Design review of a minibinder against a Paraburkholderia chemotaxis protein

The target was a methyl-accepting chemotaxis protein, or possibly one domain of it, from an unclassified Paraburkholderia.

Target sequence: MAAARAGSQGRGIAVVAGEVRVLAQRSAEAAKEVRQLIVASDACVKDGATQVDDAGSTITAVVGSSARVTGIMSEIHDACQQQTLQIGEVREMIASLEHSTQPGAFARQQLLVSAWRHNPIFNSIEIVRAAGARTSIRFCRL

Starting binder sequence: SSIVRLLAQLASNNRSMAARLEDIAEILDDDGDDDDDELVDKLRETAASNKQNSDRLDVLIAIEKAASA

Predicted complex (target, then binder):
Amino acid sequence: MAAARAGSQGRGIAVVAGEVRVLAQRSAEAAKEVRQLIVASDACVKDGATQVDDAGSTITAVVGSSARVTGIMSEIHDACQQQTLQIGEVREMIASLEHSTQPGAFARQQLLVSAWRHNPIFNSIEIVRAAGARTSIRFCRL
Amino acid sequence: SSIVRLLAQLASNNRSMAARLEDIAEILDDDGDDDDDELVDKLRETAASNKQNSDRLDVLIAIEKAASA
Repeated sequence: MAAARAGSQGRGIAVVAGEVRVLAQRSAEAAKEVRQLIVASDACVKDGATQVDDAGSTITAVVGSSARVTGIMSEIHDACQQQTLQIGEVREMIASLEHSTQPGAFARQQLLVSAWRHNPIFNSIEIVRAAGARTSIRFCRL
Repeated sequence: SSIVRLLAQLASNNRSMAARLEDIAEILDDDGDDDDDELVDKLRETAASNKQNSDRLDVLIAIEKAASA
């Protein structure tokens, strides 16, 4: 009642004050919506950080397994190199027996040819290469 | 004899290769990745081939020892 009896100047101020109050309410509602979006965005970021931490633990486990595989592959590589040298010695013995007149030379030559022919070294080298390539691809996918 | 020594070295290397190939197959199999199933099978087949060749070489060693006696 007192505001309604104010002069035309008072009515104009009262109208502006009402408009400022409505704008303040809309601004408060917008601020609340922005805070709610910030809270939701923060939860999403924390979820992503947790997933990154889980990936980090998985990478650590993979690095440990990779070190074991790399060590085993090195042992296999060394064994393949030694076997290649030993097969070369078998070849040399086969060649020396070819011209021998000693008793049993032919039988010993055939025994060594069997050892040379049935050696699975090429299959072992191929599968070692495949295992190394697969291990490398697995680490790249992380 | 030098033949027996060479055959024994080959047999020992094949046996070690078989063991190492089985070790890798077990590591890959433990991961449970279906993409590795074919590779694991091939690793185990190659390990078995190396073990079989080691057994064959042991027979050849026995033959050579008998021929040398």

Every structure and effect described here came from a prediction, not a measurement.

The first variant, N14H, was predicted to impair binding relative to the starting design. Asn14, on the binder's first helix, had formed a hydrogen bond with target Gln83. With histidine there, the binder could not be placed reliably, so a poor fit for the larger ring was only a possible explanation. The starting design remained the template, the best design so far and the basis for the next mutation.

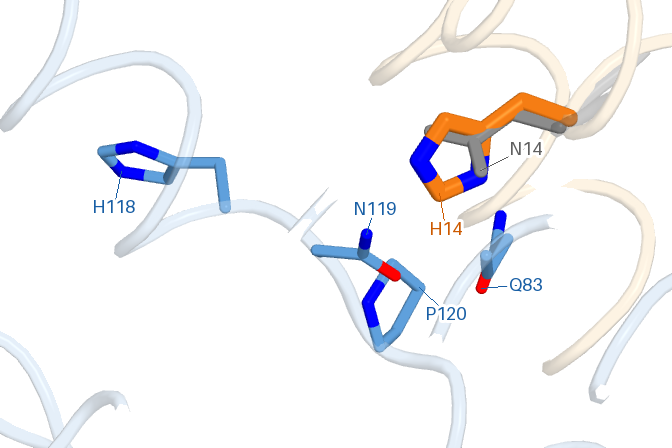
N14H near target Gln83, His118, Asn119 and Pro120, with the old side chain in gray, the new one in orange and the target's residues in blue. Dashes in these pictures mark polar contacts in a single prediction; some don't hold up in repeat predictions, and the text doesn't count them.

E64I, near the end of the second helix, was also predicted to impair binding and was dropped. Binder Glu64 had lain against target Arg108 and formed a salt bridge with it. The variant gave no dependable model of the complex, though a short, branched hydrophobic side chain may have suited this position less than a long polar one.

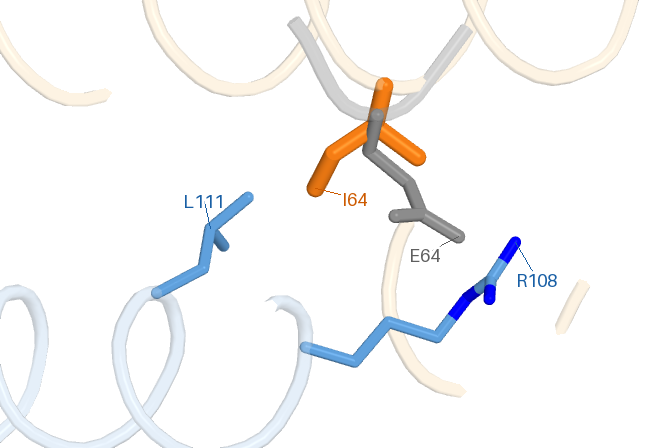
E64I, with the variant superimposed on the template's pose, beside target Arg108 and Leu111.

M17I, in the middle of the first helix, was predicted to improve binding greatly. Binder Met17 had reached target Ile76, Cys80 and Ser124, whereas isoleucine rested on target Ala79. Nearby, binder Leu21 gained contact with target Ile127, and the hydrogen bond from binder Asn14 to target Gln83 gave way to one from the backbone of binder Leu10. The shorter, less flexible hydrophobic side chain may have let the helix sit more snugly on the target. This variant became the template.

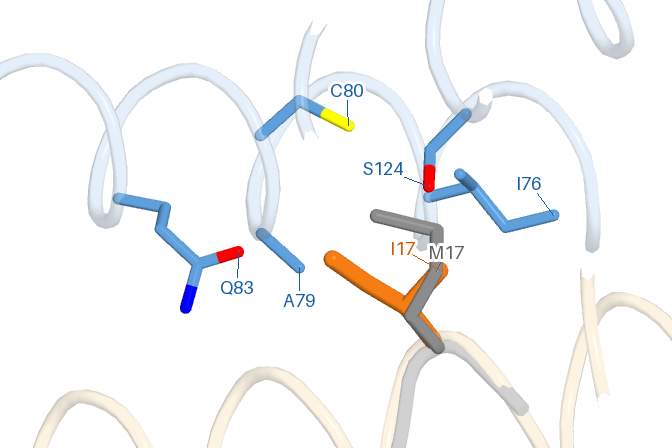
M17I among target Ile76, Ala79, Cys80, Gln83 and Ser124.

Against that new template, Q9L/T46Y was predicted to impair binding. Binder position 9 only grazed target Gln86, whether as glutamine or leucine. On the second helix, Thr46 had fitted against target Asn123, Ser124 and Ile127; tyrosine kept only the last of these and reached target Phe122. Binder Ile3 and Leu10 found extra packing, but the hydrogen bonds to target Gln83 and Gln86 were lost, along with the contact between binder Leu21 and target Ile127. The large ring may have displaced the binder, although neither mutation was tested alone. Both were discarded.

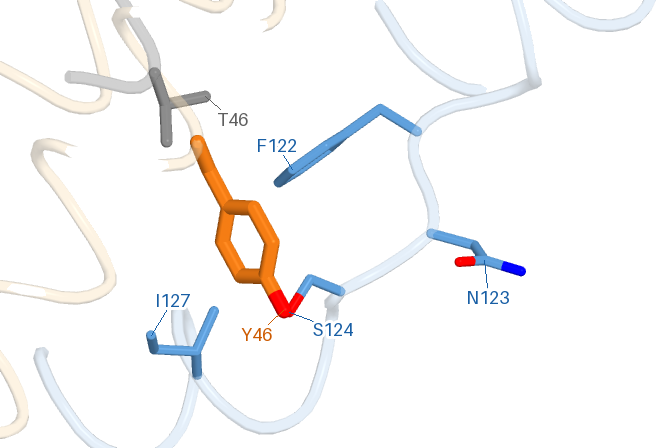
T46Y beside target Phe122, Asn123, Ser124 and Ile127.

L6Q/L57K was predicted to impair binding severely and was not kept. Leu6, early in the binder's first helix, had nestled among target Gln86, Glu89, Val90 and Met93. Glutamine formed a hydrogen bond with Glu89 and still touched Met93, but left the other two. On the second helix, Lys57 kept the leucine's contact with target Ala115 and added a hydrogen bond to its backbone. Binder Leu21 again parted from target Ile127. The new hydrogen bonds probably did not repay the cost of putting polar groups against partly hydrophobic surfaces.

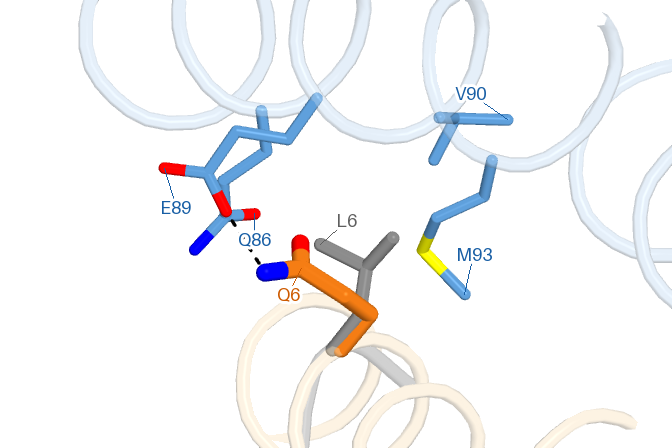
L6Q among target Gln86, Glu89, Val90 and Met93.

With L7I/E64R, predicted binding was essentially unchanged. Binder Leu7 had only brushed target Leu111, Leu112 and Ala115, and isoleucine settled more firmly on Leu111 and Ala115. Binder Arg64 gave up the salt bridge to target Arg108 and lay against target Leu111 instead. Either that salt bridge was dispensable, or its loss was offset by other changes, such as the closer packing at position 7. With no clear gain, the template stayed as it was.

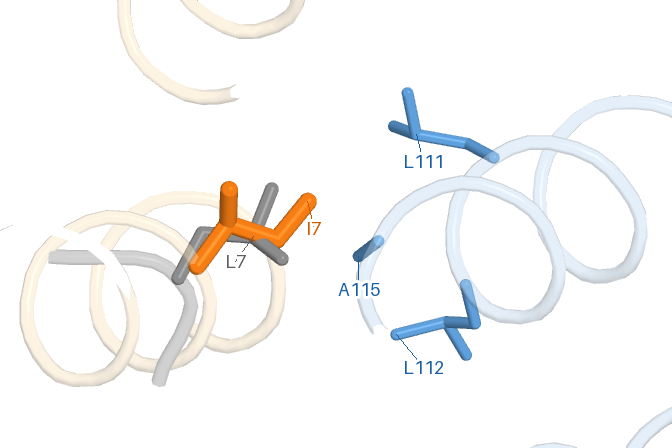
L7I next to target Leu111, Leu112 and Ala115.

The next variant, L6P/N53H, was predicted to impair binding greatly. Of the target residues around binder Leu6, proline retained only Glu89. On the second helix, Asn53 had touched target Pro120, and histidine extended this to target His118 and Asn119, with a hydrogen bond to the His118 backbone. Meanwhile binder Leu21 and Leu57 lost their contacts with target Ile127 and Ala115, respectively. Proline lacks the backbone hydrogen that helps hold a helix together, making it a plausible cause, but the bulkier histidine could also have contributed. Neither was carried forward.

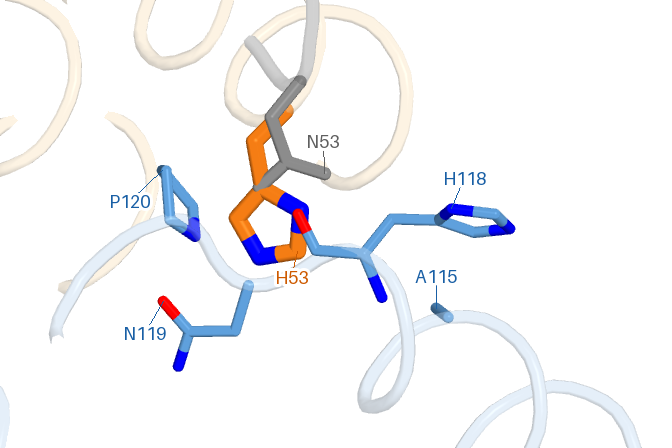
N53H beside target Ala115, His118, Asn119 and Pro120.

L6M/R56A was predicted to impair binding and was set aside. Methionine preserved most of binder Leu6's packing, against target Glu89, Val90 and Met93, but not Gln86. Binder Arg56, on the second helix, had leaned on target His118, while alanine made no consistent contact. Binder Asn14 regained its hydrogen bond to target Gln83, but binder Leu21 came away from target Ile127. Lost packing at either mutated position could have accounted for the decline.

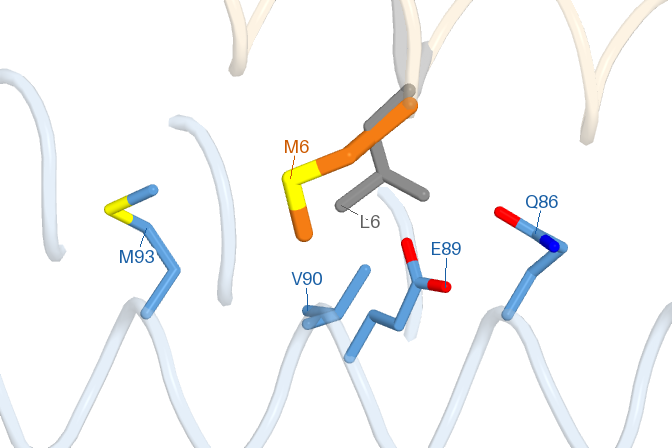
L6M with target Gln86, Glu89, Val90 and Met93.

The single mutation L7F was predicted to impair binding sharply. Where binder Leu7 had made only glancing contacts, phenylalanine pressed against target Val90 and Leu112. Losses appeared well along the binder: its Leu10 backbone no longer bonded to target Gln83, its Leu21 left target Ile127, and its loop residue Asp33 lost a salt bridge with target Arg134. Since isoleucine had been tolerated here in a paired variant, the ring was probably too large to fit without shifting the helix. The template kept Leu7.

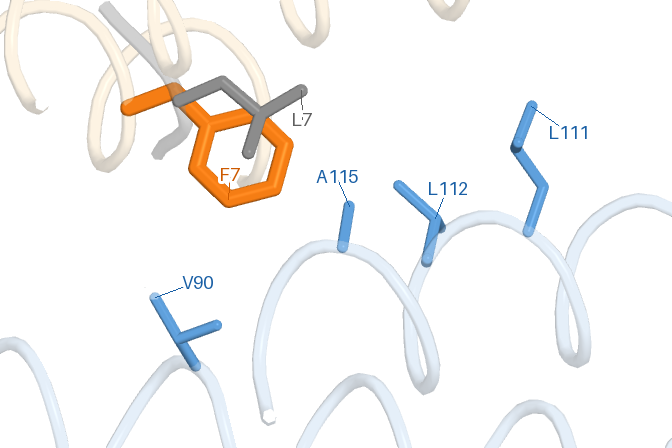
L7F among target Val90, Leu111, Leu112 and Ala115.

L10N/L57A was likewise predicted to impair binding greatly. Leu10, on the binder's first helix, had packed against target Gln83 and Gln86 and made the backbone hydrogen bond to Gln83; asparagine touched target Trp116 instead. Shortening binder Leu57 to alanine removed its contact with target Ala115. A new salt bridge from binder Arg5 to target Glu89 did not rescue the variant, which was dropped. Removing hydrophobic surface from both helices was the likely cost, with each mutation's share unknown.

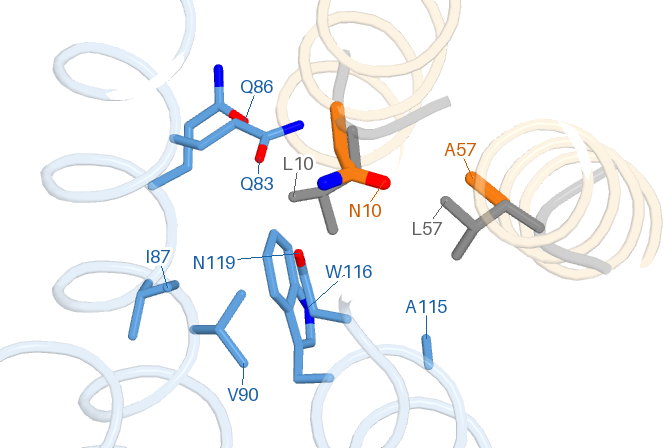
L10N/L57A with target Gln83, Gln86, Ile87, Val90, Ala115, Trp116 and Asn119.

On its own, N53W was predicted to impair binding severely. Binder Asn53 had touched just target Pro120, whereas tryptophan also spread over target Ser114, Ala115, His118 and Asn119 and formed a hydrogen bond to the Ala115 backbone. However, binder Arg56 lost target His118, binder Leu21 lost target Ile127, and the binder's backbone bond to target Gln83 disappeared. The ring appeared to gain local contacts at the expense of the wider fit, a reading also consistent with the earlier histidine variant. Asn53 stayed in the template.

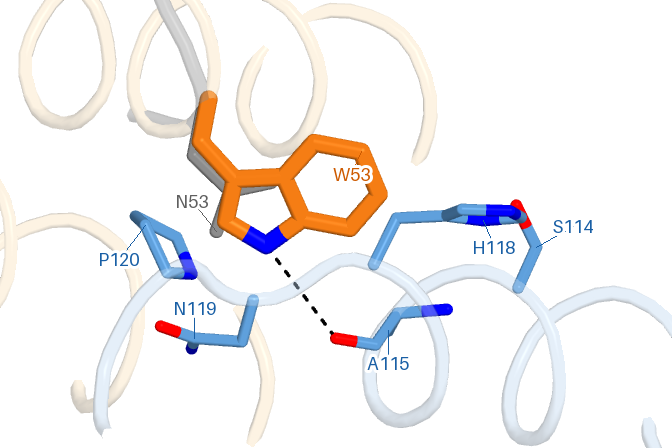
N53W beside target Ser114, Ala115, His118, Asn119 and Pro120.

Introducing two glutamates with L10E/R20E was predicted to impair binding greatly, and neither was kept. Binder Arg20, on the first helix, had stretched across target Ile72, Glu75 and Ile76 and formed a salt bridge with Glu75. The variant's placement was too uncertain for new contacts to be read. On chemical grounds, binder Glu20 could have repelled target Glu75, while binder Glu10 would have put a charge where leucine had packed.

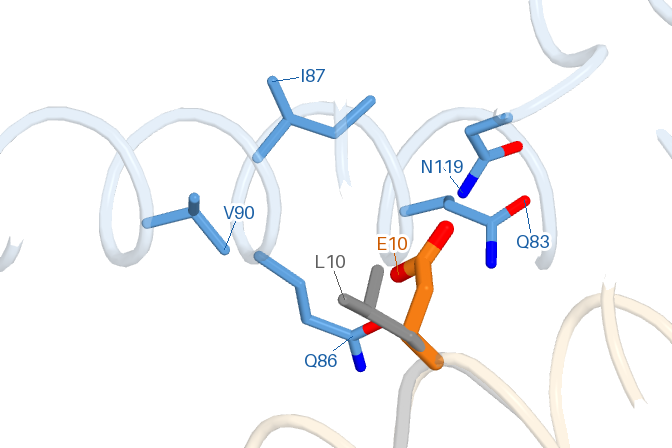
L10E, with the variant superimposed on the template's pose, near target Gln83, Gln86, Ile87, Val90 and Asn119.

L10A was predicted to impair binding greatly as well. No trustworthy arrangement of the complex emerged, but this variant isolated a position previously changed only in pairs. Alanine favors helices and has the same backbone groups as leucine, so the result pointed to the missing side chain, which had lain against target Gln83 and Gln86. The template retained Leu10.

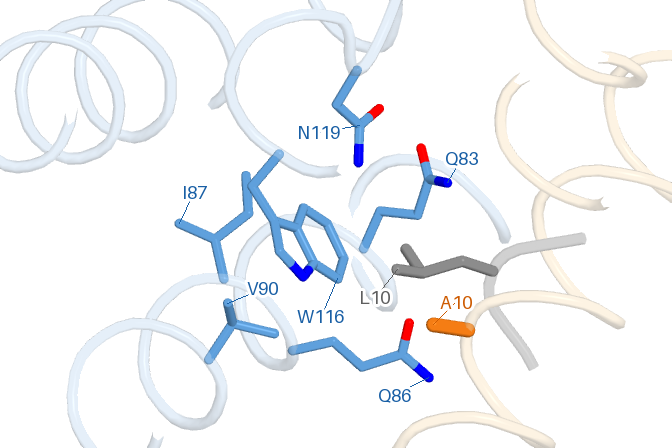
L10A near target Gln83, Gln86, Ile87, Val90, Trp116 and Asn119.

I27E/N50F, with one mutation on each helix, was predicted to impair binding severely. Binder Ile27 had rested on target Arg68 and Val69, while binder Asn50 had touched target Pro120 and formed a hydrogen bond with target Ser124. The modelled complex was again unreliable, leaving the cause open. Glutamate may have been a poor partner for the valine despite the neighboring arginine, and phenylalanine could not have supplied the asparagine's side-chain hydrogen bond. The pair was discarded.

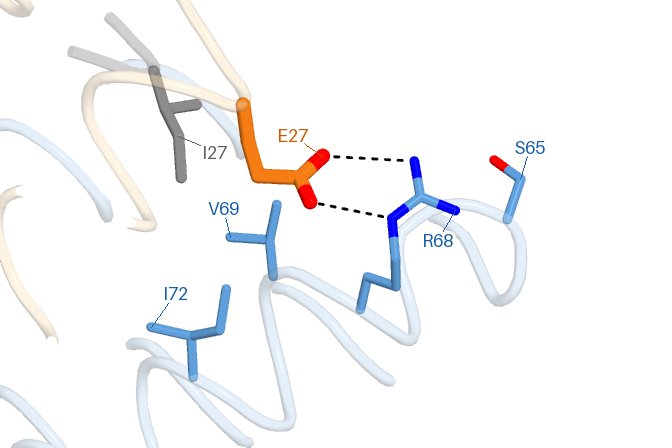
I27E beside target Ser65, Arg68, Val69 and Ile72.

At the end of the first helix, L28F/D31L was predicted to improve binding. Binder Leu28 had scarcely reached target Arg138, whereas phenylalanine packed against target Val69 and Arg134. Binder Asp31 had formed a salt bridge with target Arg138, and leucine replaced this with packing against that arginine and target Ser65. Farther away, binder Asn14 gained hydrogen bonds to target Gln83 and Asn119, and binder Ile17 met target Ile76. The pair seemed to extend the hydrophobic interface, though neither mutation could be credited alone. Both joined M17I in the template.

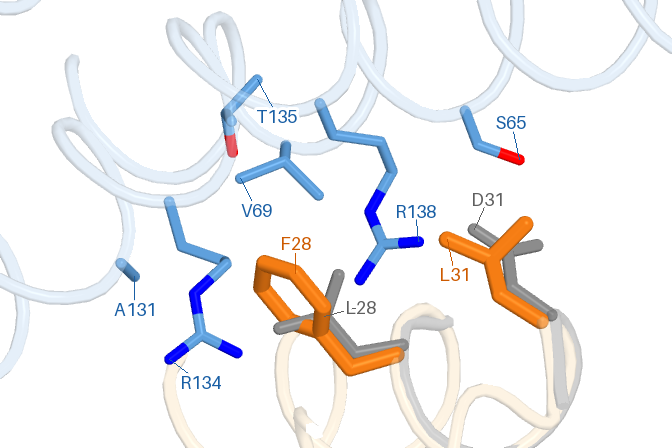
L28F/D31L among target Ser65, Val69, Ala131, Arg134, Thr135 and Arg138.

S49E, on the second helix, was predicted to improve binding further. Binder Ser49 had touched target Pro120; glutamate kept that contact and added a hydrogen bond to target Asn123. Elsewhere, binder Ile17 gained contact with target Gln83, and binder Phe28 lost contact with target Arg134. The longer side chain probably helped by reaching a polar partner beyond serine's range, and the mutation was kept.

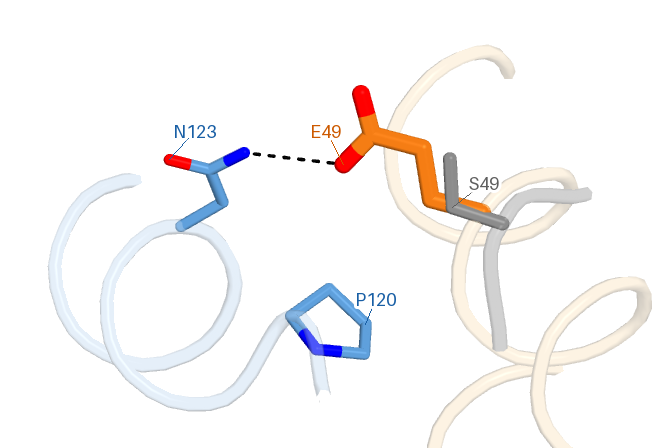
S49E next to target Pro120 and Asn123.

The best design overall carried M17I/L28F/D31L/S49E. Together these mutations were predicted to improve binding greatly over the starting design, and the interface was modelled with confidence.

Final binder sequence: SSIVRLLAQLASNNRSIAARLEDIAEIFDDLGDDDDDELVDKLRETAAENKQNSDRLDVLIAIEKAASA

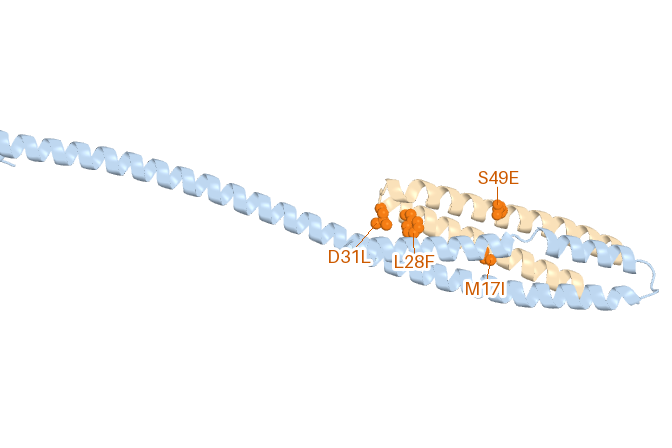
The whole final complex, with the target in pale blue, the binder in pale orange and the side chains of M17I/L28F/D31L/S49E as orange spheres.

The predictions favored a long hydrophobic stripe on the binder's first helix: leucine at 6 against target Val90 and Met93, leucine at 10 against target Gln86, and isoleucine rather than methionine at 17, near target Ile76 and Ala79. Binder Ile24, Ile27 and the Phe28 and Leu31 pair continued it across target Ile72, Val69 and Ser65. Contact between binder Leu21 and target Ile127 appeared with the largest improvement and vanished in every later impaired variant that could be placed reliably. It seemed to mark a well-seated binder, although Leu21 itself was never mutated. On the second helix, Leu39, Leu43 and Thr46 also met target Ile127, and Leu57 and Leu60 covered target Ala115.

Around that packing, the favored design placed polar side chains within reach of specific partners: binder Asn14 with target Gln83 and Asn119, binder Arg20 with target Glu75, binder Glu49 with target Asn123, and binder Asn50 with target Ser124. Binder Asp33 and Asp36 paired with target Arg134 and Arg138 but went untested. The predictions disfavored shrinking binder Leu10, adding large rings at 7 or 53, and placing histidine at 14 or isoleucine at 64. Paired variants also argued, less directly, against replacing binder Leu6 or Leu57 and against aromatic residues at 46 or 50. Extra contacts at a mutated position were a poor guide to predicted binding unless the fit along the rest of both helices was preserved.